A nanobody against a DUF7344 domain-containing protein from Halovivax

The starting design was a 121-residue nanobody that sat against a largely helical face of a DUF7344 domain-containing protein from Halovivax. All structures and binding outcomes here were computed predictions, with nothing measured at the bench.

Target sequence: MPETVVDGDGSTVWRLLGEPRRHHVLRHLDDTGETTTADLSRAITEYCDGDDEQVRLALRHVDVPKLADADVLEYDPERDRIEPTPRVETLCAVLDAVDERLE

Starting nanobody: QVQLVESGGRLVQTGGSLRLSCAASGDISGISDMGWFRQAPGKEREFVAAISVKDGYTYYADSVAGRFTISRDNAKNTVALQMNSLKPEDTAIYYCAAVKGRGSLEDADYWGQGTQVTVSS

Here is the predicted structure of the unmutated complex.
């Protein structure tokens, strides 16, 4: 398990990580940093059901708001700018730890 | 300055169908996406479906995919949600939402008052 740098919202963390599309979002943000919803959609669509436009709707209306509410990213809709916070690295470390334990 | 009014919520039996409608009025220019959310008592508000005004693309929550269809008549600025194969788990207040620009529907500036859908066993 990563260090307990994730604060006391453990149930929120598990809800965030319960959607596989969000795993791909987190890993992309960890790899590239700041992005747009359009670029993020294009980067992850091969891992998702649906085409690029459907994934973009999911990101904008489901995933981005949920991650923003949990302070995992910041979203500026006027610029279409997604900026990761340090919690992205923390959540990716949690995913890595889970993957190692499940082999 | 945008008003959304839902209609069509009622009591139906499991397996039944229901069509919700949402009419948008006021300063509706610039609406980019519209959609439906629902909230059951004691639960968080949950995304149901979205539609892009310009392109007509749709997205559905997994829990309703294949059973619900969102549609929009751009000329009339109405959005409909056709709900088939209803289950007791679909019982909720259904809210219409709209955003302008690149805003997220979850944080929409415009919400309807909601319409109650109840699915009995």
């Amino acid at each position: 398990m990563p260090e307990t740098v994730v604060d006391g919202d453990g149930s929120t963390v598990w809800r965030l990580l319960g959607e596989p599309r969000r795993h791909h979002v987190l890993r992309h943000l960890d790899d590239t940093g700041e992005t747009t919803t359009a670029d993020l959609s294009r980067a992850i669509t091969e891992y998702c059901d649906g085409d690029d436009e459907q994934v973009r709707l999911a990101l904008r209306h489901v995933d981005v708001p949920k991650l923003a509410d949990a302070d995992v990213l910041e979203y500026d809709p006027e610029r279409d700018r997604i900026e990761p916070t340090p919690r992205v690295e923390t959540l990716c470390a949690v995913l890595d730890a889970v993957d190692e334990r499940l082999e | 300055q945008v008003q959304l009014v839902e209609s069509g919520g009622r009591l139906v039996q499991t397996g039944g169908s229901l069509r919700l409608s949402c009419a948008a009025s006021g300063d509706i220019s610039g609406i980019s996406d519209m959609g439906w959310f629902r909230q059951a008592p004691g639960k968080e508000r949950e995304f149901v479906a979205a539609i892009s005004v310009k392109d007509g693309y749709t997205y559905y929550a997994d829990s309703v995919a294949g059973r619900f269809t969102i549609s929009r008549d751009n000329a009339k600025n109405t959005v409909a949600l056709q709900m088939n194969s209803l289950k007791p788990e679909d019982t909720a207040i259904y809210y219409c939402a709209a955003v302008k620009g690149r805003g997220s529907l979850e944080d929409a500036d415009y919400w309807g008052q909601g319409t109650q859908v109840t699915v009995s066993s």

Numbering runs sequentially along each chain, without an antibody scheme. In CDR1, D33 formed a salt bridge with target R60 and a hydrogen bond with target H61. CDR2 residues Y57, T58 and Y59 lay along the target helix from E53 to V62, while framework F47 also leaned on target V62. CDR3, from R102 to E106, reached target R60, H61 and P65 and the neighboring strands and loop spanning Y75 to D80. Every mutation below was in the nanobody, and each variant was built on and compared with the running best.

S104->P left predicted binding about the same. The serine had hydrogen-bonded to the backbone of target R60. Proline gave that up but rested against target P65, and nanobody R102 gained a backbone hydrogen bond to R60, so the changes may have offset each other. The starting design remained the running best.

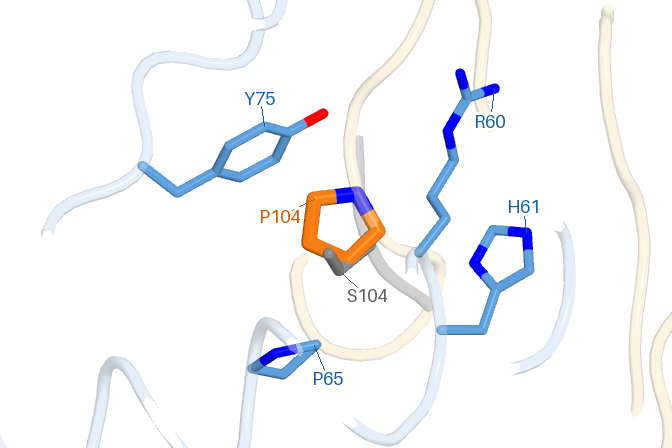
S104->P near target R60, H61, P65 and Y75, with the old side chain gray, the new one orange and target residues blue. The close-ups each come from a single predicted structure, whose polar contacts are dashed; the description keeps to bonds found in a majority of the models.

Y59->L + L105->N was predicted to bind much more weakly. Y59 had hydrogen-bonded to target R21 and covered target L57, A58 and V62, while L105 had lain against target H61. The variant had no reliable docked position. Losing an aromatic ring and a nonpolar contact could each have been costly, but their effects could not be separated.

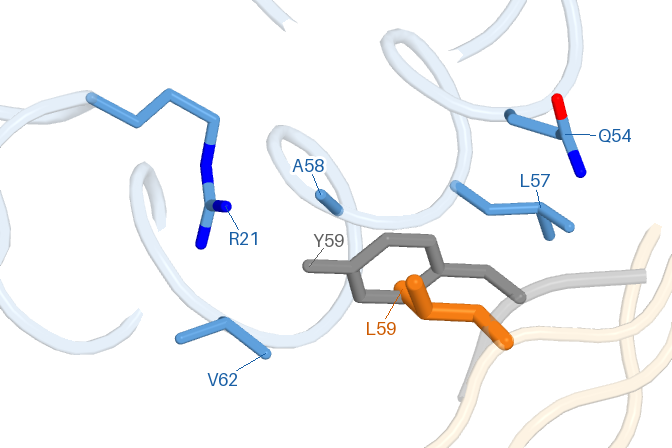
Y59->L beside target R21, L57, A58 and V62.

For Y57->R + Y59->D, the predicted effect was strongly negative. Y57 had rested on target E53, so arginine might have seemed a natural partner, but no convincing complex emerged. Aspartate at 59 would have put a charge against the nonpolar patch that tyrosine covered, a plausible problem, although either mutation could have contributed.

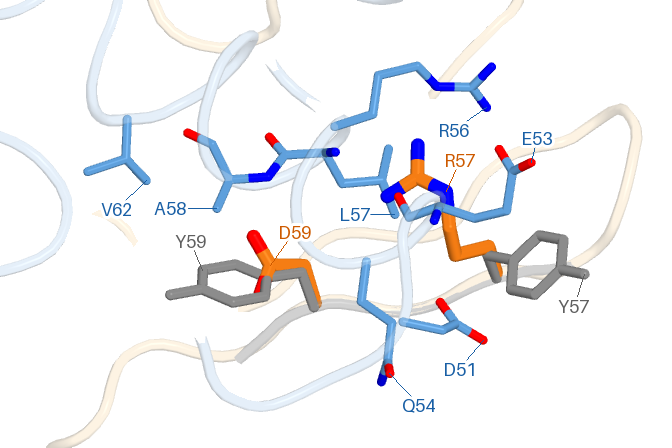
Y57->R + Y59->D laid onto the earlier pose, near target E53, L57, A58 and V62.

R102->D + G103->R was predicted to bind more weakly. R102 had lain against target R60 and D80 and hydrogen-bonded to target Y75, P77 and E78, whereas G103 only grazed the surface. The new placement was uncertain. Aspartate might have been repelled by target D80, or arginine at 103 by target R60.

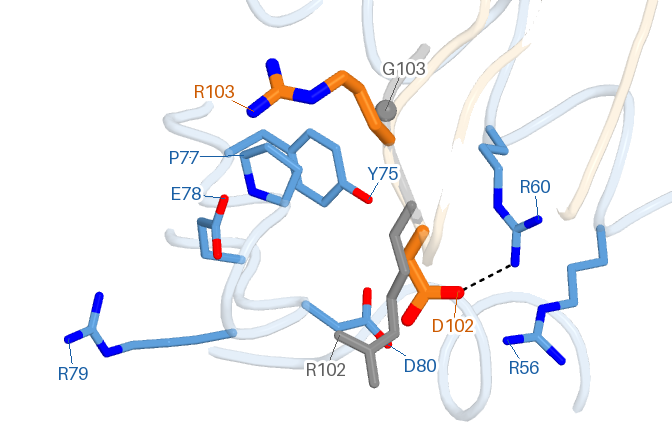
R102->D + G103->R near target R60, Y75, P77, E78 and D80.

With L105->W, predicted binding became far weaker. Leucine had pressed against target H61 while its backbone hydrogen-bonded to that residue. Tryptophan yielded no dependable pose, perhaps because its large, rigid ring fitted the site poorly.

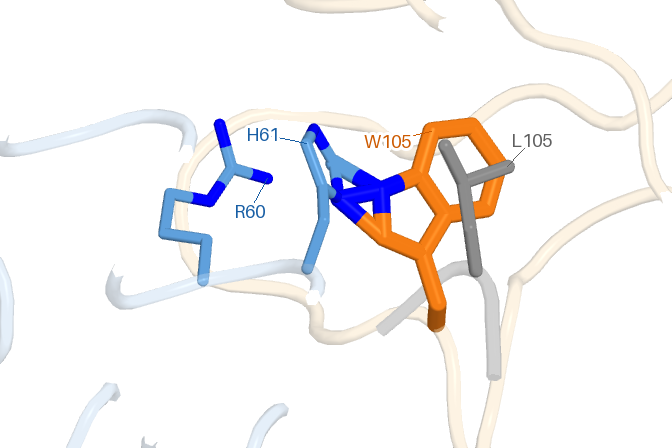
L105->W beside target R60 and H61.

R102->N was predicted to bind much more tightly. Like arginine, asparagine contacted target R60 and D80, used its backbone to hydrogen-bond to target Y75, and bonded to the backbone of target P77. It lost the bond to target E78 but added a hydrogen bond to R60 and close packing with P77. A compact, neutral amide can both donate and accept hydrogen bonds, which probably suited this mixed-charge site better than a positive charge beside R60. This variant became the running best.

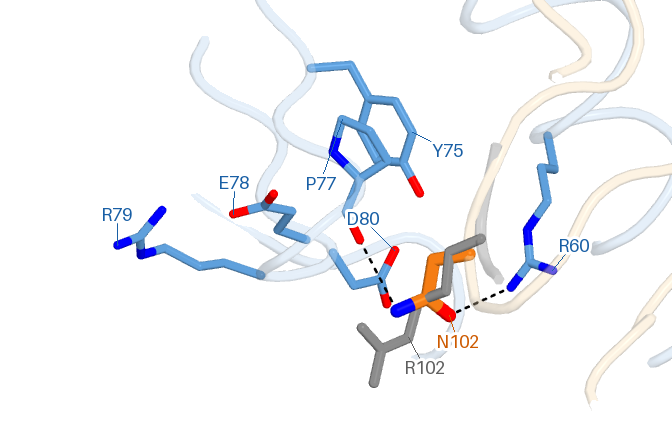
R102->N among target R60, Y75, P77, E78 and D80.

The predicted effect of G103->Y was positive. Where glycine had only brushed the target, tyrosine lay against target P77 and E78 and hydrogen-bonded to E78. Nanobody N102 also gained a backbone hydrogen bond to target R60. Aromatic rings pack well against proline, so the tyrosine likely made use of available surface on this loop. It was carried forward alongside N102.

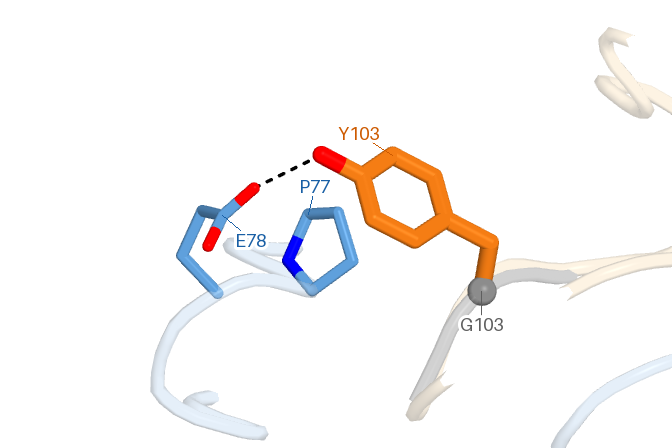
G103->Y beside target P77 and E78.

D33->E was predicted to bind far more weakly. Glutamate kept the hydrogen bond and packing with target H61 and touched target L57, but lost the salt bridge to target R60. Nanobody Y103 also stopped packing against target E78. Since the charge was unchanged, the extra methylene probably put the carboxylate in a less suitable place.

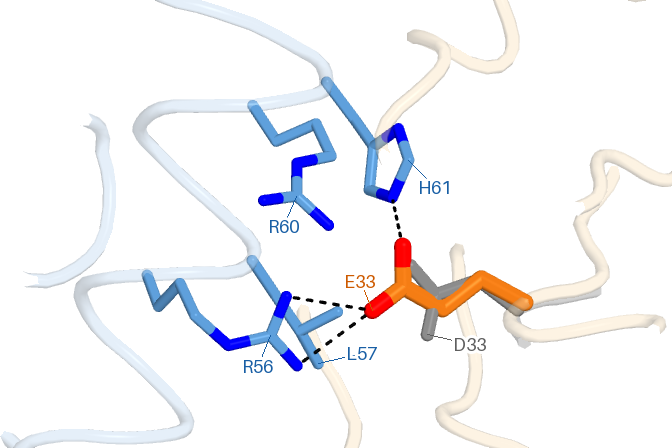
D33->E near target L57, R60 and H61.

For D33->K, the predicted effect was strongly negative. Aspartate had engaged target R60 and H61, whereas the lysine variant could not be placed with confidence. A long, positive side chain beside R60 was presumably a mismatch in both reach and charge.

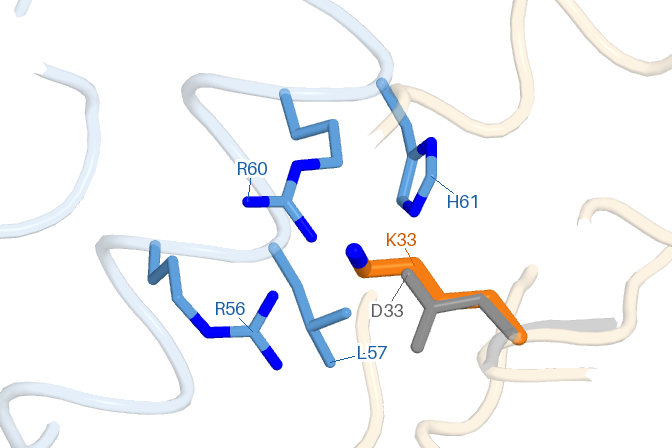
D33->K laid onto the earlier pose, near target L57, R60 and H61.

M34->V + E106->P was predicted to bind more tightly. Neither residue at 34, in CDR1, made steady contact with the target. At 106, proline kept glutamate's contact with target P65 and added target H61. Nanobody S104 also settled against P65, while Y103 lost its contacts with target E78. Proline may have steadied CDR3 and offered a better nonpolar surface, but an indirect contribution from valine could not be excluded. Both mutations entered the running best.

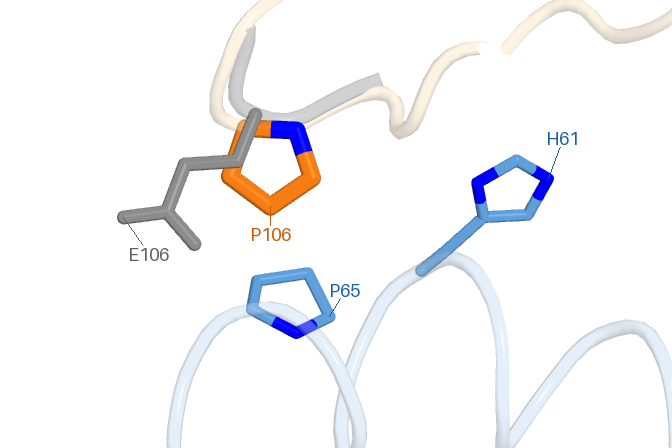
E106->P beside target H61 and P65.

K54->S brought a large drop in predicted binding. Neither side chain at this CDR2 position consistently touched the target. Elsewhere, nanobody N102 lost hydrogen bonding and packing with target R60, and S104 lost its packing on target P65, although D33 recovered a salt bridge to R60 that had lapsed in the running best. The effect seemed indirect, and the contacts did not show how it arose.

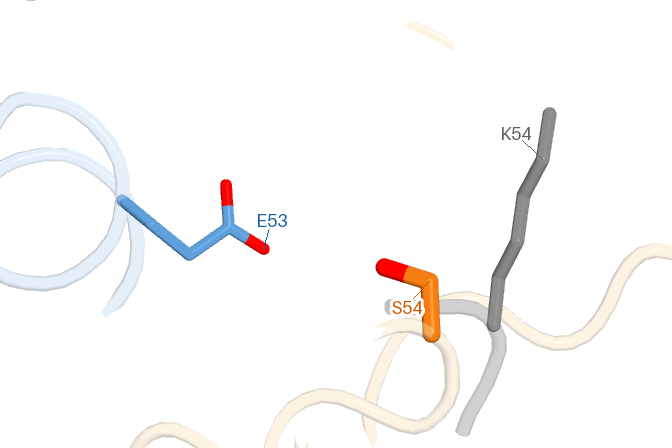
K54->S with target E53.

L105->F was predicted to bind much more weakly. Phenylalanine preserved both the packing and the backbone hydrogen bond with target H61, and nanobody Y103 regained its bond to target E78. However, nanobody S104 lost its packing on target P65, and P106 its packing on H61. The ring may have nudged its neighbors out of place.

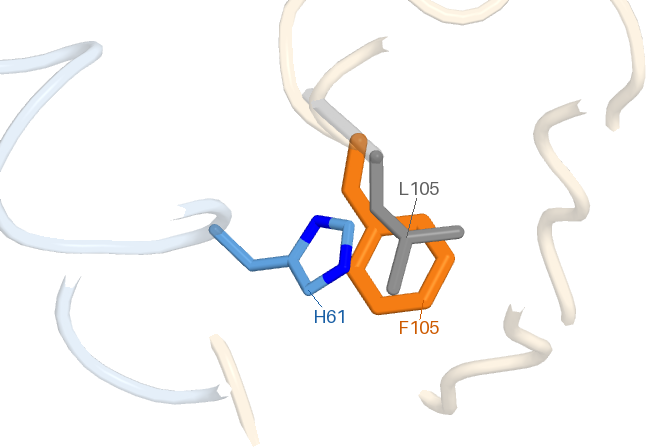
L105->F beside target H61.

The predicted effect of S52->I + N102->I was heavily negative. S52, in CDR2, had only skimmed target L57, while N102 had been hydrogen-bonded into the site around target R60 and P77. No trustworthy pose remained. Isoleucine could not supply the amide's hydrogen bonds at 102, though crowding at 52 was also possible.

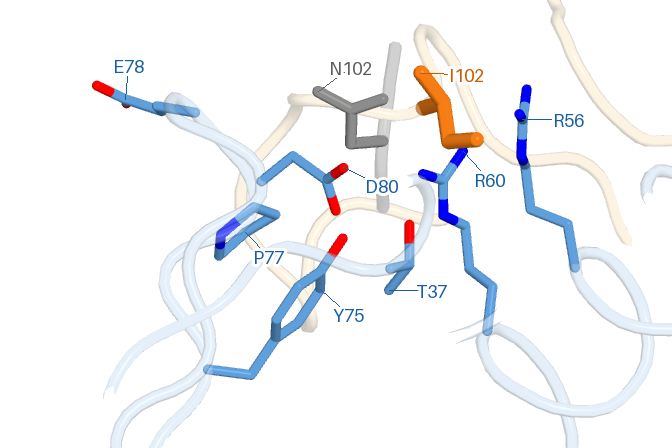
N102->I laid onto the earlier pose, near target R60, Y75, P77 and D80.

V99->T made essentially no difference to predicted binding. These similarly shaped side chains both just grazed target H61, suggesting that this CDR3 position tolerated a hydroxyl. Nanobody Y103 regained its hydrogen bond to target E78 without evident benefit, and the running best kept valine.

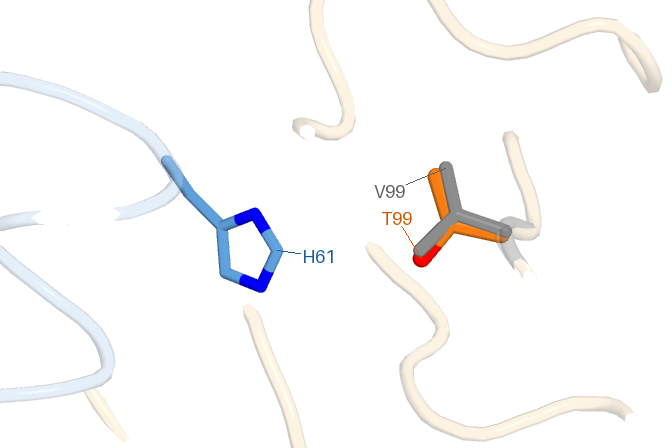
V99->T beside target H61.

N102->V + Y103->R was predicted to bind far more weakly. Valine still touched target R60 and P77 but lost asparagine's hydrogen bonds and its contact with target D80. Arginine gave up tyrosine's packing on P77 and merely brushed target R60 and H61, and nanobody S104 lost its packing on target P65. Either mutation could have loosened the loop's hold.

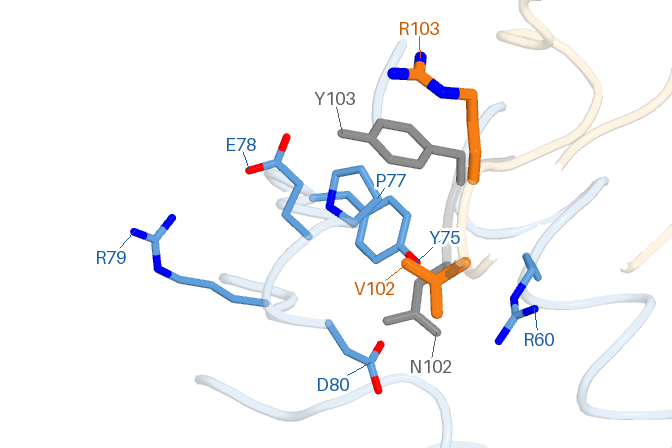
N102->V + Y103->R near target R60, Y75, P77, E78 and D80.

With S52->V + T58->S, predicted binding fell steeply. S52 had made only glancing contact with target L57, and T58 had hydrogen-bonded to target Q54 through its backbone, which serine could in principle also do. The variant had no well-defined placement, and the old contacts did not explain the size of the loss.

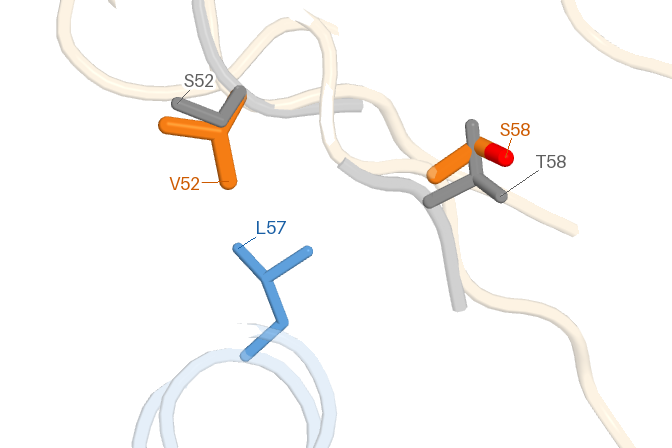
S52->V + T58->S laid onto the earlier pose, with target L57.

D33->A was predicted to bind much more weakly. In the running best, aspartate hydrogen-bonded to and rested against target H61, even without the R60 salt bridge. Alanine could not form that side-chain bond and gave no reliable complex. Together with glutamate and lysine, it suggested that both length and chemistry mattered here.

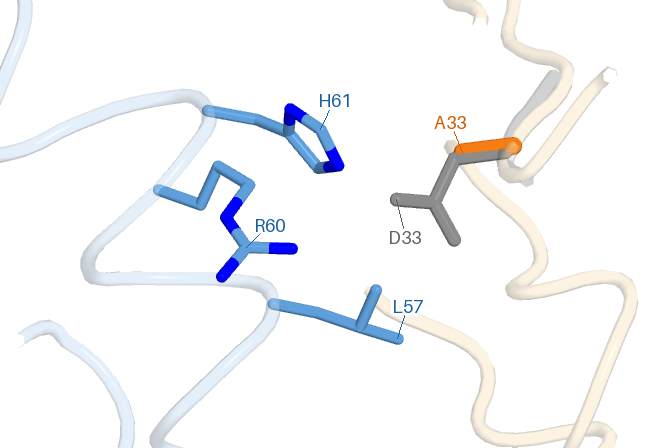
D33->A laid onto the earlier pose, near target L57, R60 and H61.

For L105->I, the predicted effect was severely negative. Leucine's fit against target H61 gave way to an uncertain pose. The two residues are equal in size and similarly nonpolar, but isoleucine branches next to the backbone. Alongside tryptophan and phenylalanine, this pointed to a requirement for shape.

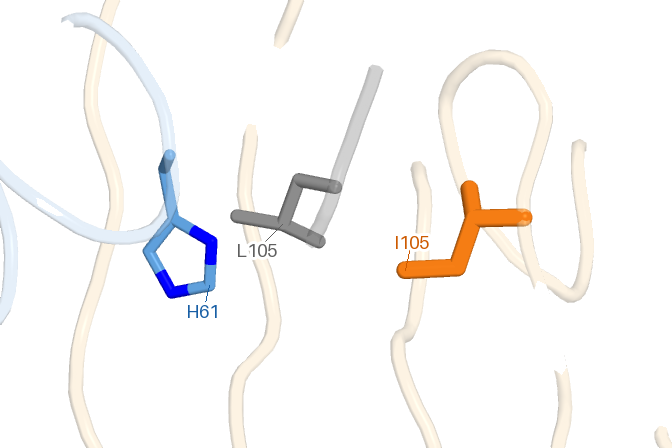
L105->I laid onto the earlier pose, beside target H61.

The best design overall carried M34->V + R102->N + G103->Y + E106->P. It was predicted to bind much more tightly than the starting nanobody, with a confidently modelled interface.

Final nanobody: QVQLVESGGRLVQTGGSLRLSCAASGDISGISDVGWFRQAPGKEREFVAAISVKDGYTYYADSVAGRFTISRDNAKNTVALQMNSLKPEDTAIYYCAAVKGNYSLPDADYWGQGTQVTVSS

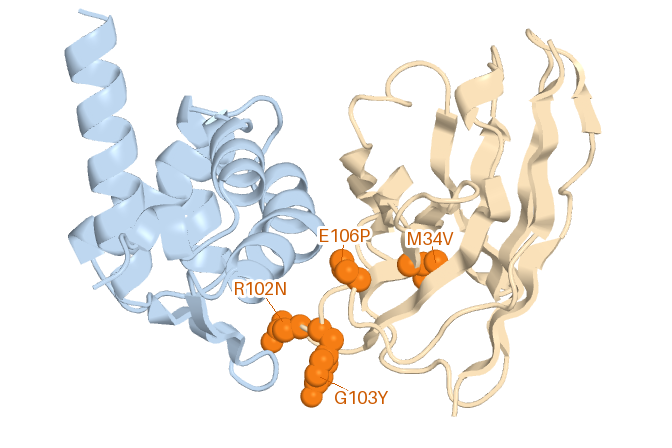
The final complex, with the target pale blue, the nanobody pale orange and side chains that differ from the start as orange spheres.

For this target, the predictions favor a close fit around its R60 and H61. On the nanobody, that means aspartate at 33 and leucine at 105 against H61, and a compact, neutral amide at 102 between target R60, P77 and D80. They also favor tyrosine at 103 against target P77, with its hydrogen bond to target E78 apparently optional, and proline at 106 against target H61 and P65, though that was tested only together with valine at 34.

In CDR2, the predictions favor keeping K54 and, on evidence from paired mutations only, S52, Y57, T58 and Y59, the last covering target L57 and A58 and bonding to target R21. Nanobody positions 99 and 104 each tolerated the substitution tried. The changes to avoid are lengthening, shortening or reversing the charge of residue 33, putting aromatic or beta-branched side chains at 105 and, less certainly, placing nonpolar residues at 102 or arginine at 103.